# Nanobody changes at the surface of a virulence factor domain

The target was a virulence factor domain-containing protein from Alphaproteobacteria, possibly a single domain of it.

Target sequence: MAEVTVVYWRDIPAQVIVGRGRKGAKRQLAERFEKAIDRCAMRVGAAGTDAYLAEWRRGEPYEVPGTPEEAAAREAERLEAAYDQDRLKALIENDGRDATAGEPAGIETTGSTGGES

Its site spanned helices carrying Glu31, Glu34, Asp38, Met42, Thr49, Tyr52 and Leu53, a loop containing Ala47 and Gly48, and strands carrying Val7, Ile17, Lys26, Trp56 and Arg58. The binder was a 118-residue nanobody with binding loops CDR1, CDR2 and CDR3.

Starting sequence: EVQLVESGGGLVQPGRSLTLSCAASGFDNDNKDMGWYRQAPGKQRELVAAIGLVLIIYADSVKGRFTISRDNAKNSIYLQMNSLRPEDTALYYCARPKIDIDDLELVWGQGTQVTVSS

Predicted structure:
């Protein structure tokens, strides 16, 4: 069994780490993930926050079968499939968070007369 | 073994320019996120500018005067500081996320002093 840790910026995955040191393995996810992180950070940075460089976190470790190299590759592929274009777009539009539904169409009425977008 | 080394600080008159450099080494990931912070005496460290794959952020106090850039071949970032003011006096630090299973904190350089005084 190999212990996998996924590193996120907010809720956007970026890297898979399995084990430690030379006997471990790492996989950077596809470039579209770093682009999504950058787009989120640009949106929140426009609000004047300095959180961008400090938002990295570890996900909960979990175990999978295989060697560290096999586990890192397989888990990276799984994450890339699970985080398709639509999911990354939703994360970008919700400031990098997997929180509540990111499309509050009925919430952002300007005035009470129901202009939406 | 990760290391950030700043250079280019100095004493300059108001209105003059300086260029800071920061060279990174020893990182085992290809993340492009780096930034400049500064700390004046008695104040908290604050972000000055950050650069990522497609991202550039500036603090409001330096917009239009400072420019961050990157040279990937040298694993280095730069901060061009124009129209310097006494308020820009600070110790300037380069920072980069380590992104390690045991350590997600920013790695910091030793700092380079910028003093703007007549």
């Amino acid at each position: 069994m190999a212990e996998v840790t996924v590193v996120y910026w907010r809720d956007i995955p970026a890297q898979v780490i399995v084990g430690r040191g030379r006997k471990g393995a790492k996989r950077q996810l596809a470039e579209r993930f770093e682009k999504a992180i950058d787009r989120c950070a640009m949106r929140v940075g426009a609000a004047g926050t300095d959180a961008y460089l400090a938002e990295w976190r570890r996900g909960e470790p979990y175990e999978v079968p295989g060697t560290p190299e096999e586990a890192a590759a397989r888990e990276a592929e799984r994450l890339e499939a699970a985080y398709d274009q639509d999911r990354l777009k939703a994360l970008i539009e919700n400031d990098g968070r997997d929180a509540t539904a990111g499309e509050p169409a009925g919430i952002e009425t300007t005035g009470s007369t129901g202009g939406e977008s | 073994e990760v290391q950030l080394v700043e250079s280019g600080g100095g004493l300059v008159q108001p209105g003059r320019s300086l260029t800071l450099s920061c060279a990174a080494s020893g990182f085992d990931n290809d993340n492009k996120d780096m930034g400049w912070y500064r700390q004046a005496p008695g104040k908290q460290r604050e972000l000055v500018a950050a650069i990522g794959l497609v991202l550039i952020i500036y603090a409001d106090s330096v917009k239009g005067r400072f420019t961050i850039s990157r040279d990937n071949a040298k694993n280095s970032i730069y901060l061009q500081m124009n129209s310097l003011r006494p308020e820009d006096t600070a110790l300037y630090y380069c920072a980069r996320p380590k992104i390690d299973i045991d350590d997600l904190e920013l790695v910091w350089g030793q700092g380079t002093q910028v003093t703007v005084s007549s």

Numbering ran sequentially along each chain, without an antibody scheme. All structures and binding effects here were computed, and none was measured. Each trial changed the best binder so far, called the reference.

## The loops across the site

Trial 1 changed leucine 55 to arginine in CDR2. The leucine had rested against target Asp38, Met42 and Tyr52. Predicted binding with the arginine worsened, and the change was dropped. No reliable complex emerged. Despite the nearby acid, a long, positively charged side chain may have fitted poorly beside the methionine.

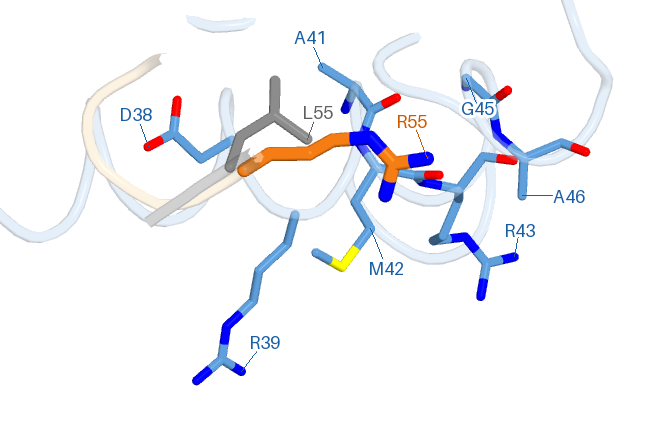
Leucine 55 (old side chain, gray) to arginine (new, orange), overlaid on the earlier pose, with target residues including Asp38, Arg39 and Met42 in blue. The close-ups each come from a single predicted structure, whose polar contacts are dashed; the description keeps to bonds found in a majority of the models.

Trial 2 combined asparagine 31 to histidine, aspartate 33 to glycine and isoleucine 99 to threonine. Binder Asn31 had touched target Trp56, the aspartate had hydrogen-bonded to target Tyr52, and the isoleucine had met target Val7 and Trp56. In the model, these changes rendered the binder less sticky, and they were discarded. Its placement was uncertain. Lost nonpolar contact was a plausible cause, but no single change could be blamed.

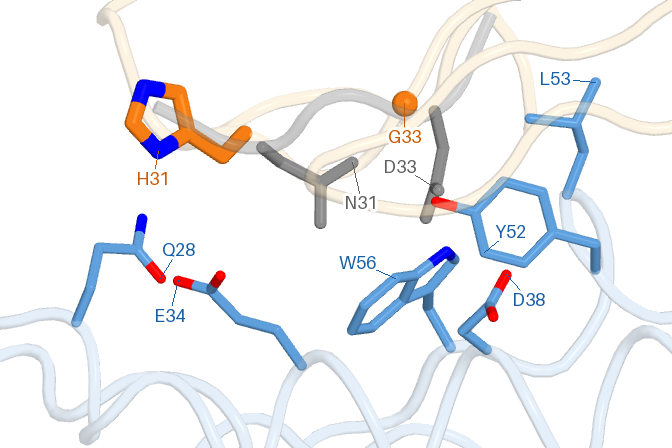
Aspartate 33 to glycine and asparagine 31 to histidine, near target Glu34, Tyr52 and Trp56.

Trial 3 changed aspartate 28 to threonine, proline 97 to leucine and isoleucine 101 to valine. On the target, the aspartate had formed a salt bridge with Lys26, the proline had touched Leu53 and Trp56, and the isoleucine Thr5 and Ile17. The predicted hold was neither tighter nor looser, so the reference stood. Threonine hydrogen-bonded to target Lys26, leucine kept target Trp56, and valine kept target Ile17 and a backbone bond to Arg58. These surviving contacts apparently sufficed.

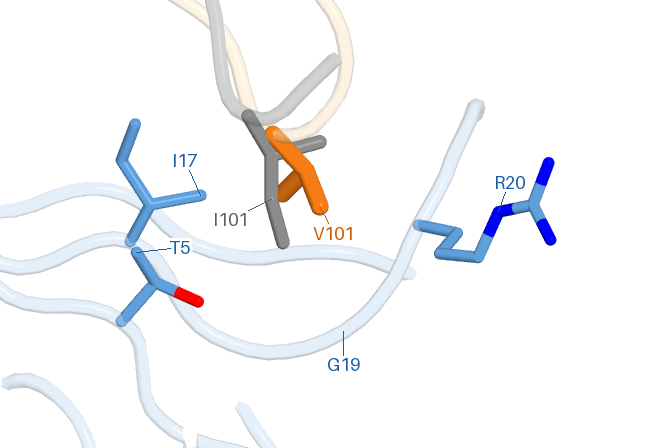
Isoleucine 101 to valine, near target Thr5, Ile17 and Arg20.

Trial 4 changed asparagine 31, which lay against target Trp56, to serine. By the model's reckoning, the variant bound about as well as the reference, which stayed. Serine hydrogen-bonded to target Glu34, perhaps offsetting losses that included the salt bridge from binder Asp28 to target Lys26.

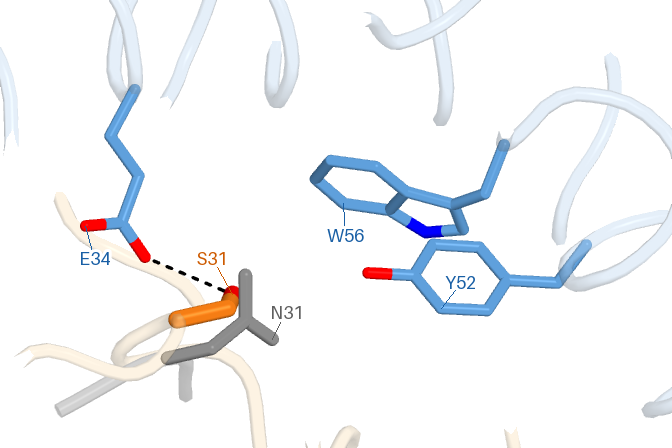
Asparagine 31 to serine, with target Glu34, Tyr52 and Trp56.

Trial 5 changed glycine 52 to arginine in CDR2. The glycine had only grazed target Asp38 and Tyr52. Computed binding held, and the change was not kept. Arginine leaned on both residues and hydrogen-bonded to the backbone of target Ala47. Contacts lost elsewhere, including binder Tyr37 against target Leu53, may have cancelled the gain.

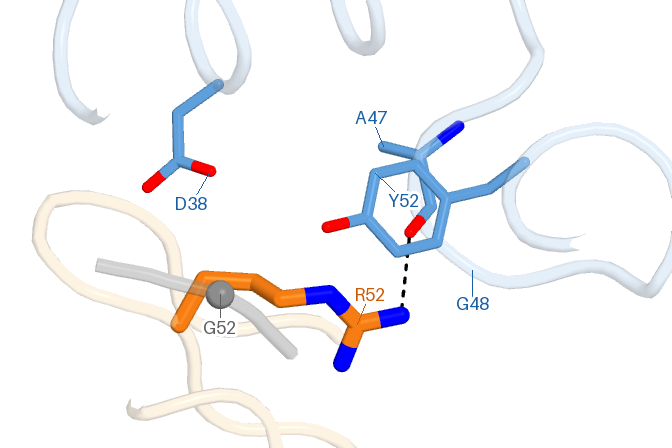
Glycine 52 to arginine, with target Asp38, Ala47 and Tyr52.

Trial 6 combined asparagine 29 to glycine, isoleucine 57 to histidine and proline 97 to leucine. On the target, the asparagine had brushed Gln15 and Gln28, the isoleucine had scarcely reached Tyr52, and the proline had rested on Leu53 and Trp56. The changes rendered the modelled binder stickier, and all three entered the reference.

Glycine remained peripheral, histidine met target Ala47, and leucine kept target Trp56. Binder Asp30 took over the salt bridge to target Lys26, while binder Leu47 and Leu55 reached target Gly48 and Ala47, respectively. Better coverage of that target loop may have helped, though no change could be credited alone.

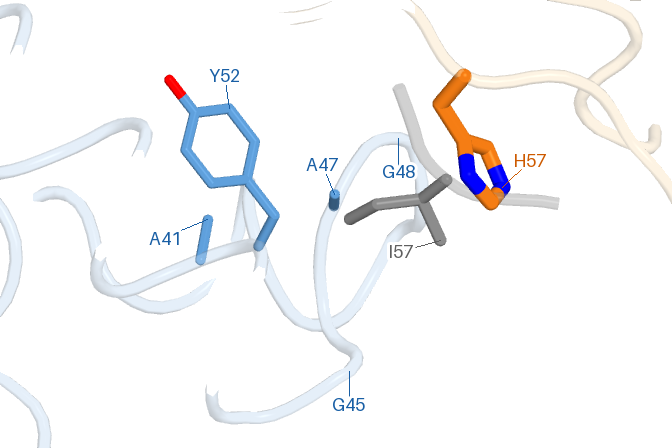
Isoleucine 57 to histidine, beside target Ala47, Gly48 and Tyr52.

## CDR3 on the strands, CDR2 on the helix and loop

Trial 7 changed isoleucine 99 to glutamine in CDR3. The isoleucine had nestled against target Val7, Gln15 and Trp56, with a backbone hydrogen bond to Lys26. The predicted hold was far looser, and isoleucine stayed. The variant could not be placed reliably. A polar amide probably substituted poorly for hydrocarbon against valine and tryptophan.

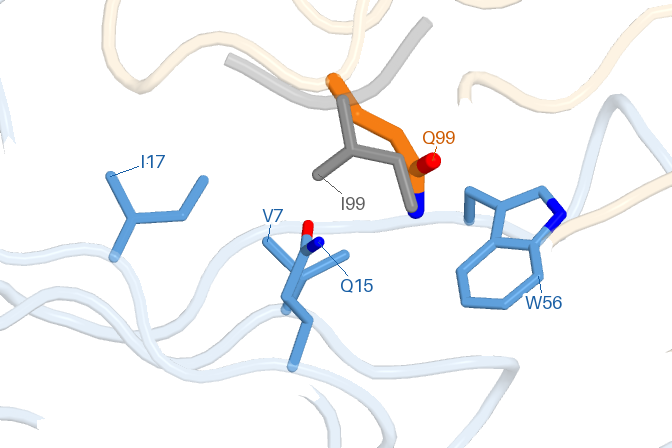
Isoleucine 99 to glutamine, among target Val7, Gln15, Ile17 and Trp56.

Trial 8 changed valine 54 to tyrosine in CDR2. The valine had touched target Lys35 and Asp38, with a backbone bond to the latter. The model rated the variant level with the reference, which was retained. The binder shifted, setting tyrosine against target Ala30, Glu31 and Glu34, with a backbone bond to Glu34, and binder Asp30 lost its salt bridge. The larger ring seemed to trade one set of contacts for another.

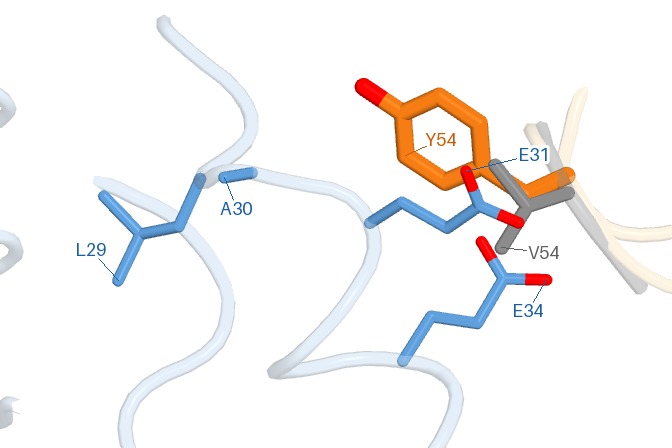
Valine 54 to tyrosine, with the old binder overlaid on the new pose near target Ala30, Glu31 and Glu34.

Trial 9 changed histidine 57, which rested on target Ala47, to aspartate. Predicted binding held, and histidine was kept. Aspartate touched the same alanine, suggesting that this contact did not require a ring.

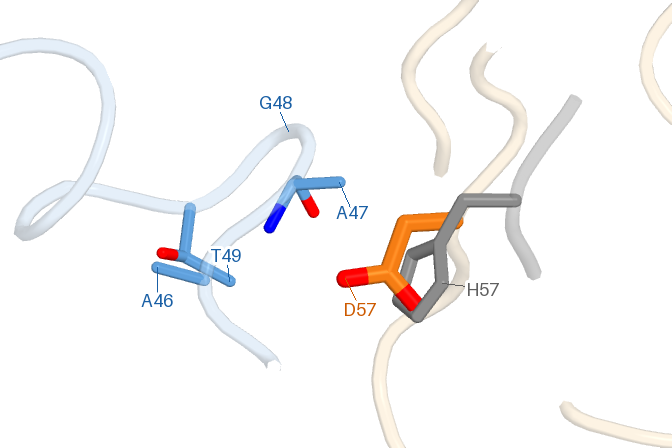
Histidine 57 to aspartate, beside target Ala47, Gly48 and Thr49.

Trial 10 changed isoleucine 99 to aspartate, at the contact with target Val7, Gln15 and Trp56. In the prediction, this made the binder far less sticky, and it was discarded. No dependable pose was found. As with glutamine, nonpolar packing was probably lost, here with the added cost of drawing a charge out of water.

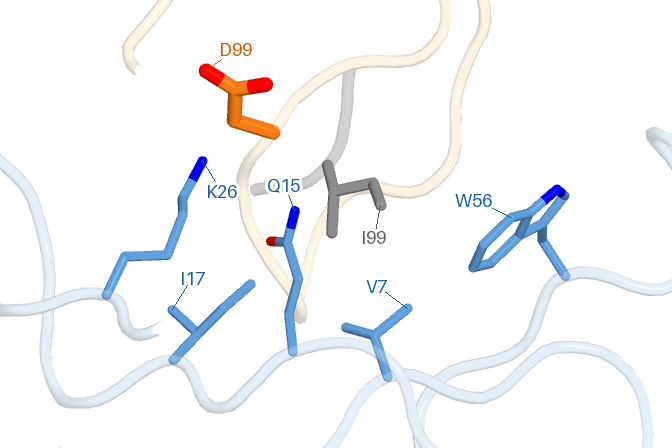
Isoleucine 99 to aspartate, overlaid on the earlier pose near target Val7, Gln15 and Trp56.

Trial 11 changed aspartate 100 to phenylalanine. The aspartate had made only glancing contact with target Ile17 and Arg58. The computed hold was far looser, so the reference stood. The complex was uncertain, and the sparse original contacts did not explain the loss. A bulky ring might have disturbed the shape of CDR3.

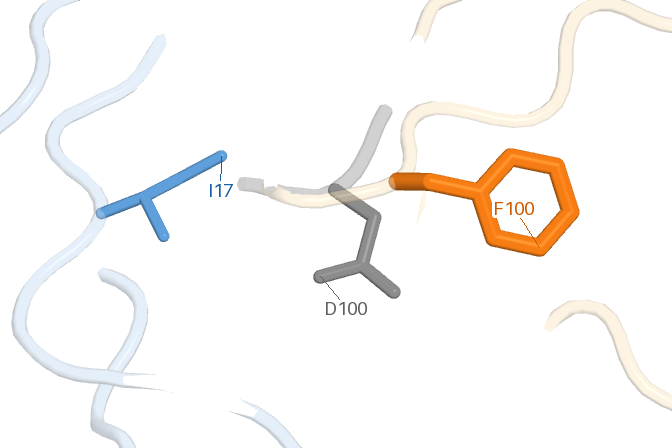
Aspartate 100 to phenylalanine, near target Ile17.

Trial 12 changed leucine 55 to asparagine. In this reference, the leucine touched target Asp38, Met42 and Ala47. By the model's reckoning, the variant was about as good a binder, and it was not adopted. Asparagine kept contact with target Asp38 and Met42 and hydrogen-bonded to the Asp38 backbone, so a compact, neutral polar group appeared acceptable.

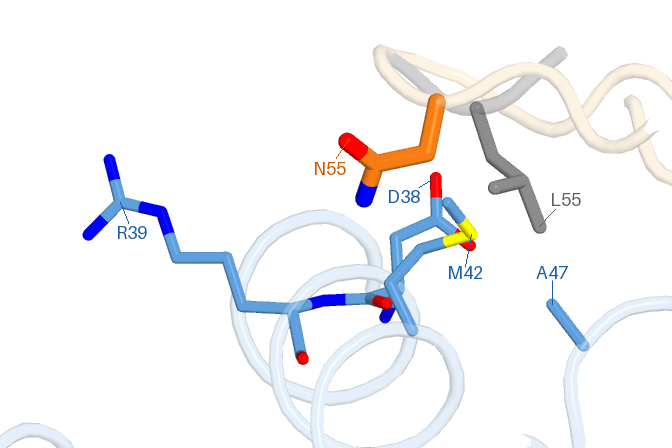
Leucine 55 to asparagine, with target Asp38, Met42 and Ala47.

Trial 13 changed isoleucine 101, which lay against target Thr5 and Arg20, to aspartate. Predicted binding worsened, and isoleucine remained. No trustworthy pose resulted. Since valine had been tolerated within trial 3, nonpolar packing seemed more useful here than a charge opposite to the arginine's.

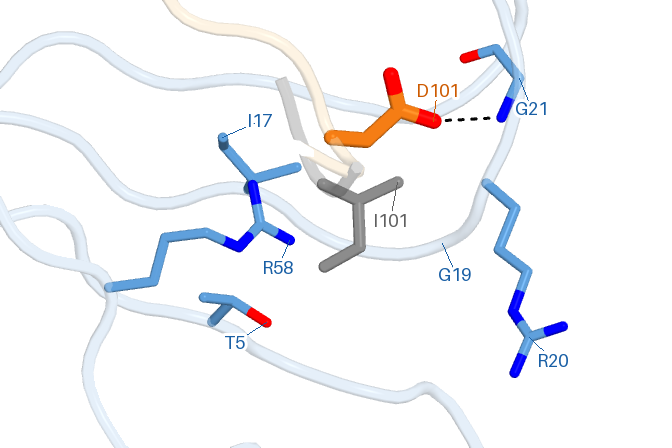
Isoleucine 101 to aspartate, near target Thr5, Ile17 and Arg20.

Trial 14 changed aspartate 100, at the fringe of target Ile17 and Arg58, to glutamate. This rendered the binder stickier in the model, and the variant became the reference. Binder Glu100 and Asp103 both gained backbone hydrogen bonds to target Arg58, although binder Lys98 came near the like-charged target Lys26. Unlike phenylalanine, the longer acid may have let CDR3 settle along the strand.

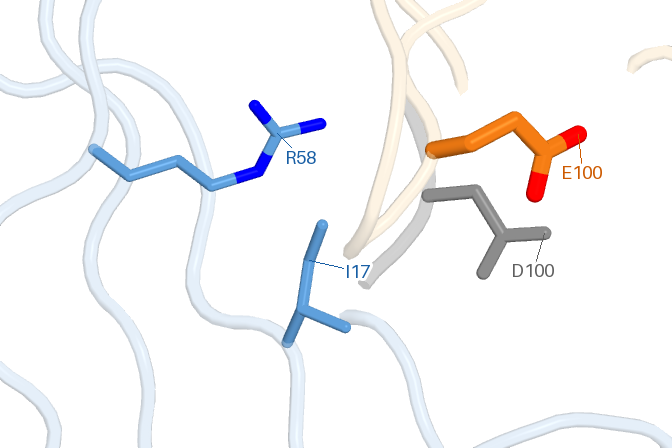
Aspartate 100 to glutamate, with target Ile17 and Arg58.

## CDR1 and CDR2 around the helices

Trial 15 changed the binder's leucine 53 to histidine. The leucine had lain along target Glu31, Glu34 and Lys35, with a backbone bond to Asp38. The predicted hold was far looser, and the change was dropped. No convincing pose emerged. A rigid ring may have fitted badly against this stretch of helix.

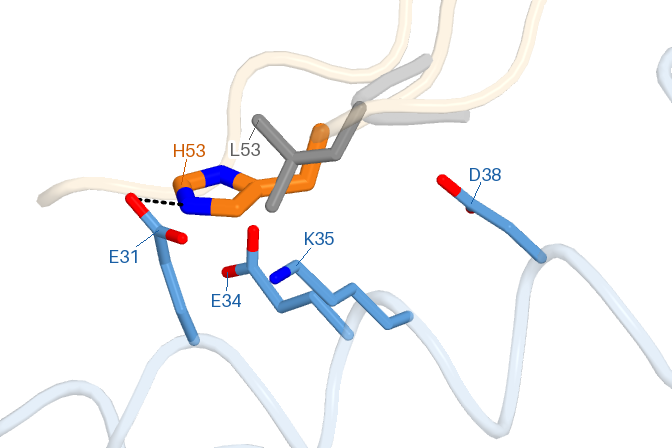
Binder leucine 53 to histidine, near target Glu31, Glu34, Lys35 and Asp38.

Trial 16 changed leucine 55, still against target Asp38, Met42 and Ala47, to phenylalanine. The model judged the variant about equal to the reference, which stayed. The ring touched the same residues, but the backbone bond to target Asp38 disappeared, as did contacts from binder Leu47 and His57 to the target loop. Extra bulk apparently brought no net benefit.

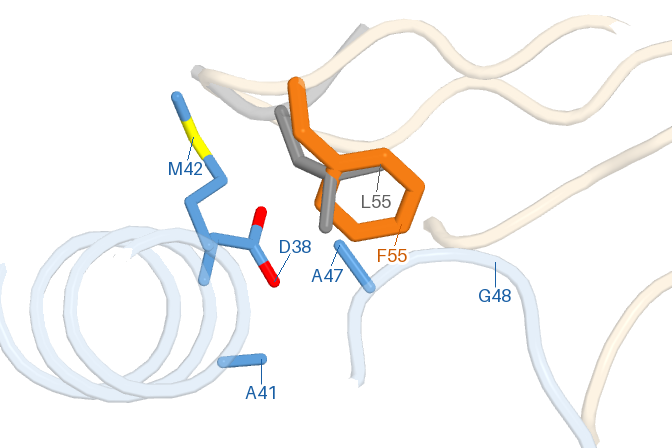
Leucine 55 to phenylalanine, with target Asp38, Met42 and Ala47.

Trial 17 changed aspartate 33 to tyrosine in CDR1. The aspartate had touched and hydrogen-bonded to target Tyr52, close to the acidic Glu34 and Asp38. Predicted binding improved greatly, and the variant became the reference. Tyrosine lay against target Thr49 and Tyr52, hydrogen-bonding to the Thr49 side chain and the backbones of Ala47 and Thr49. It probably both relieved charge repulsion and added contacts that the glycine in trial 2 could not supply.

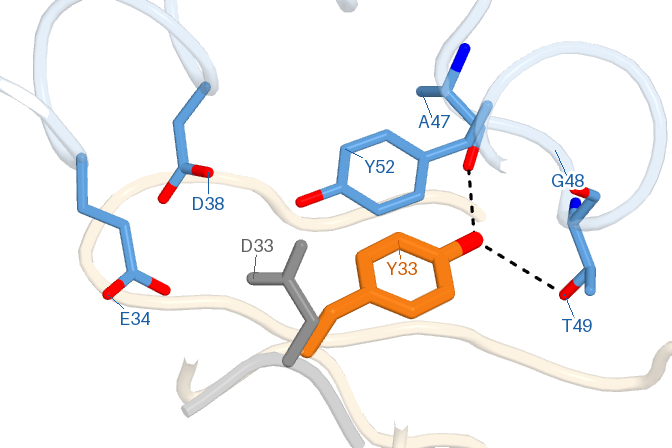
Aspartate 33 to tyrosine, among target Glu34, Asp38, Thr49 and Tyr52.

Trial 18 changed the binder's leucine 53, lying along target Glu31, Glu34 and Lys35, to glutamine. This left the modelled binder no more or less sticky, and leucine was kept. Glutamine touched both glutamates, hydrogen-bonded to target Glu31 and preserved the backbone bond to Asp38. Set beside histidine, this suggested that shape and flexibility mattered more than polarity.

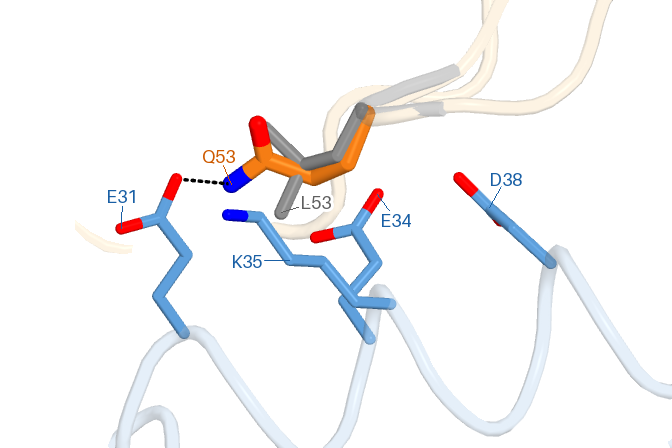
Binder leucine 53 to glutamine, near target Glu31, Glu34 and Asp38.

Trial 19 changed glycine 29 back to asparagine. The glycine had skimmed target Gln15, Lys26 and Gln28. The computed hold was neither tighter nor looser, and glycine stayed. Asparagine hydrogen-bonded to the backbones of target Lys26 and Gln28, perhaps merely replacing bonds to water. Glycine therefore seemed dispensable in this background.

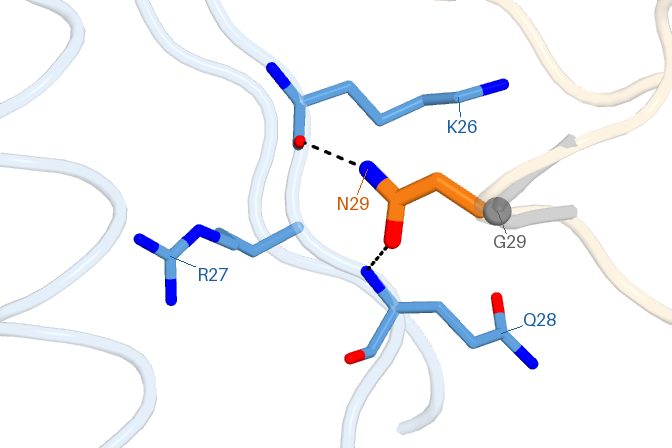
Glycine 29 to asparagine, beside target Lys26, Arg27 and Gln28.

## The whole interface

The best design came from trial 17. It carried asparagine 29 to glycine, aspartate 33 to tyrosine, isoleucine 57 to histidine, proline 97 to leucine and aspartate 100 to glutamate. Its interface was confidently modelled, and its predicted binding was far better than at the start.

Final sequence: EVQLVESGGGLVQPGRSLTLSCAASGFDGDNKYMGWYRQAPGKQRELVAAIGLVLIHYADSVKGRFTISRDNAKNSIYLQMNSLRPEDTALYYCARLKIEIDDLELVWGQGTQVTVSS

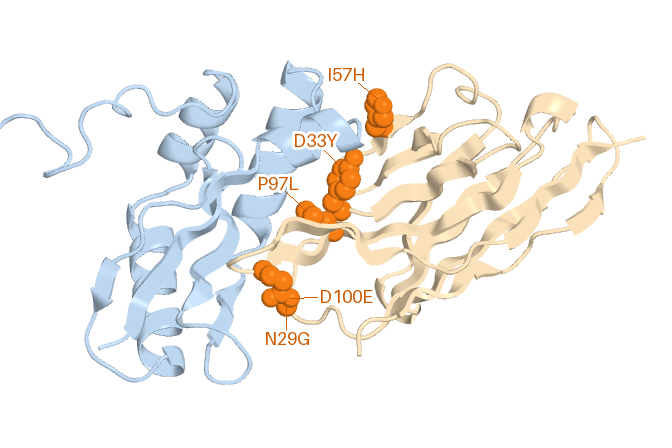
The final complex, with the target pale blue, the binder pale orange and side chains differing from the start as orange spheres.

Along the target's strands, the predictions favored branched, nonpolar side chains at binder positions 99 and 101, the first against target Val7 and Trp56 and the second against Thr5 and Ile17. Between them they favored glutamate at 100, with CDR3 making backbone bonds to target Arg58.

Along the helices, they favored tyrosine at binder position 33, reaching target Thr49 and Tyr52, with CDR2 making backbone bonds to target Asp38. Binder position 53 accepted leucine or glutamine, and 55 accepted uncharged leucine, asparagine or phenylalanine. Positions 29, 31, 52, 54 and 57 each tolerated an alternative without clear gain.

In the binder, the predictions favored avoiding glutamine or aspartate at 99, aspartate at 101, phenylalanine at 100, histidine at 53, arginine at 55, and an aspartate at 33 facing the target's own acids.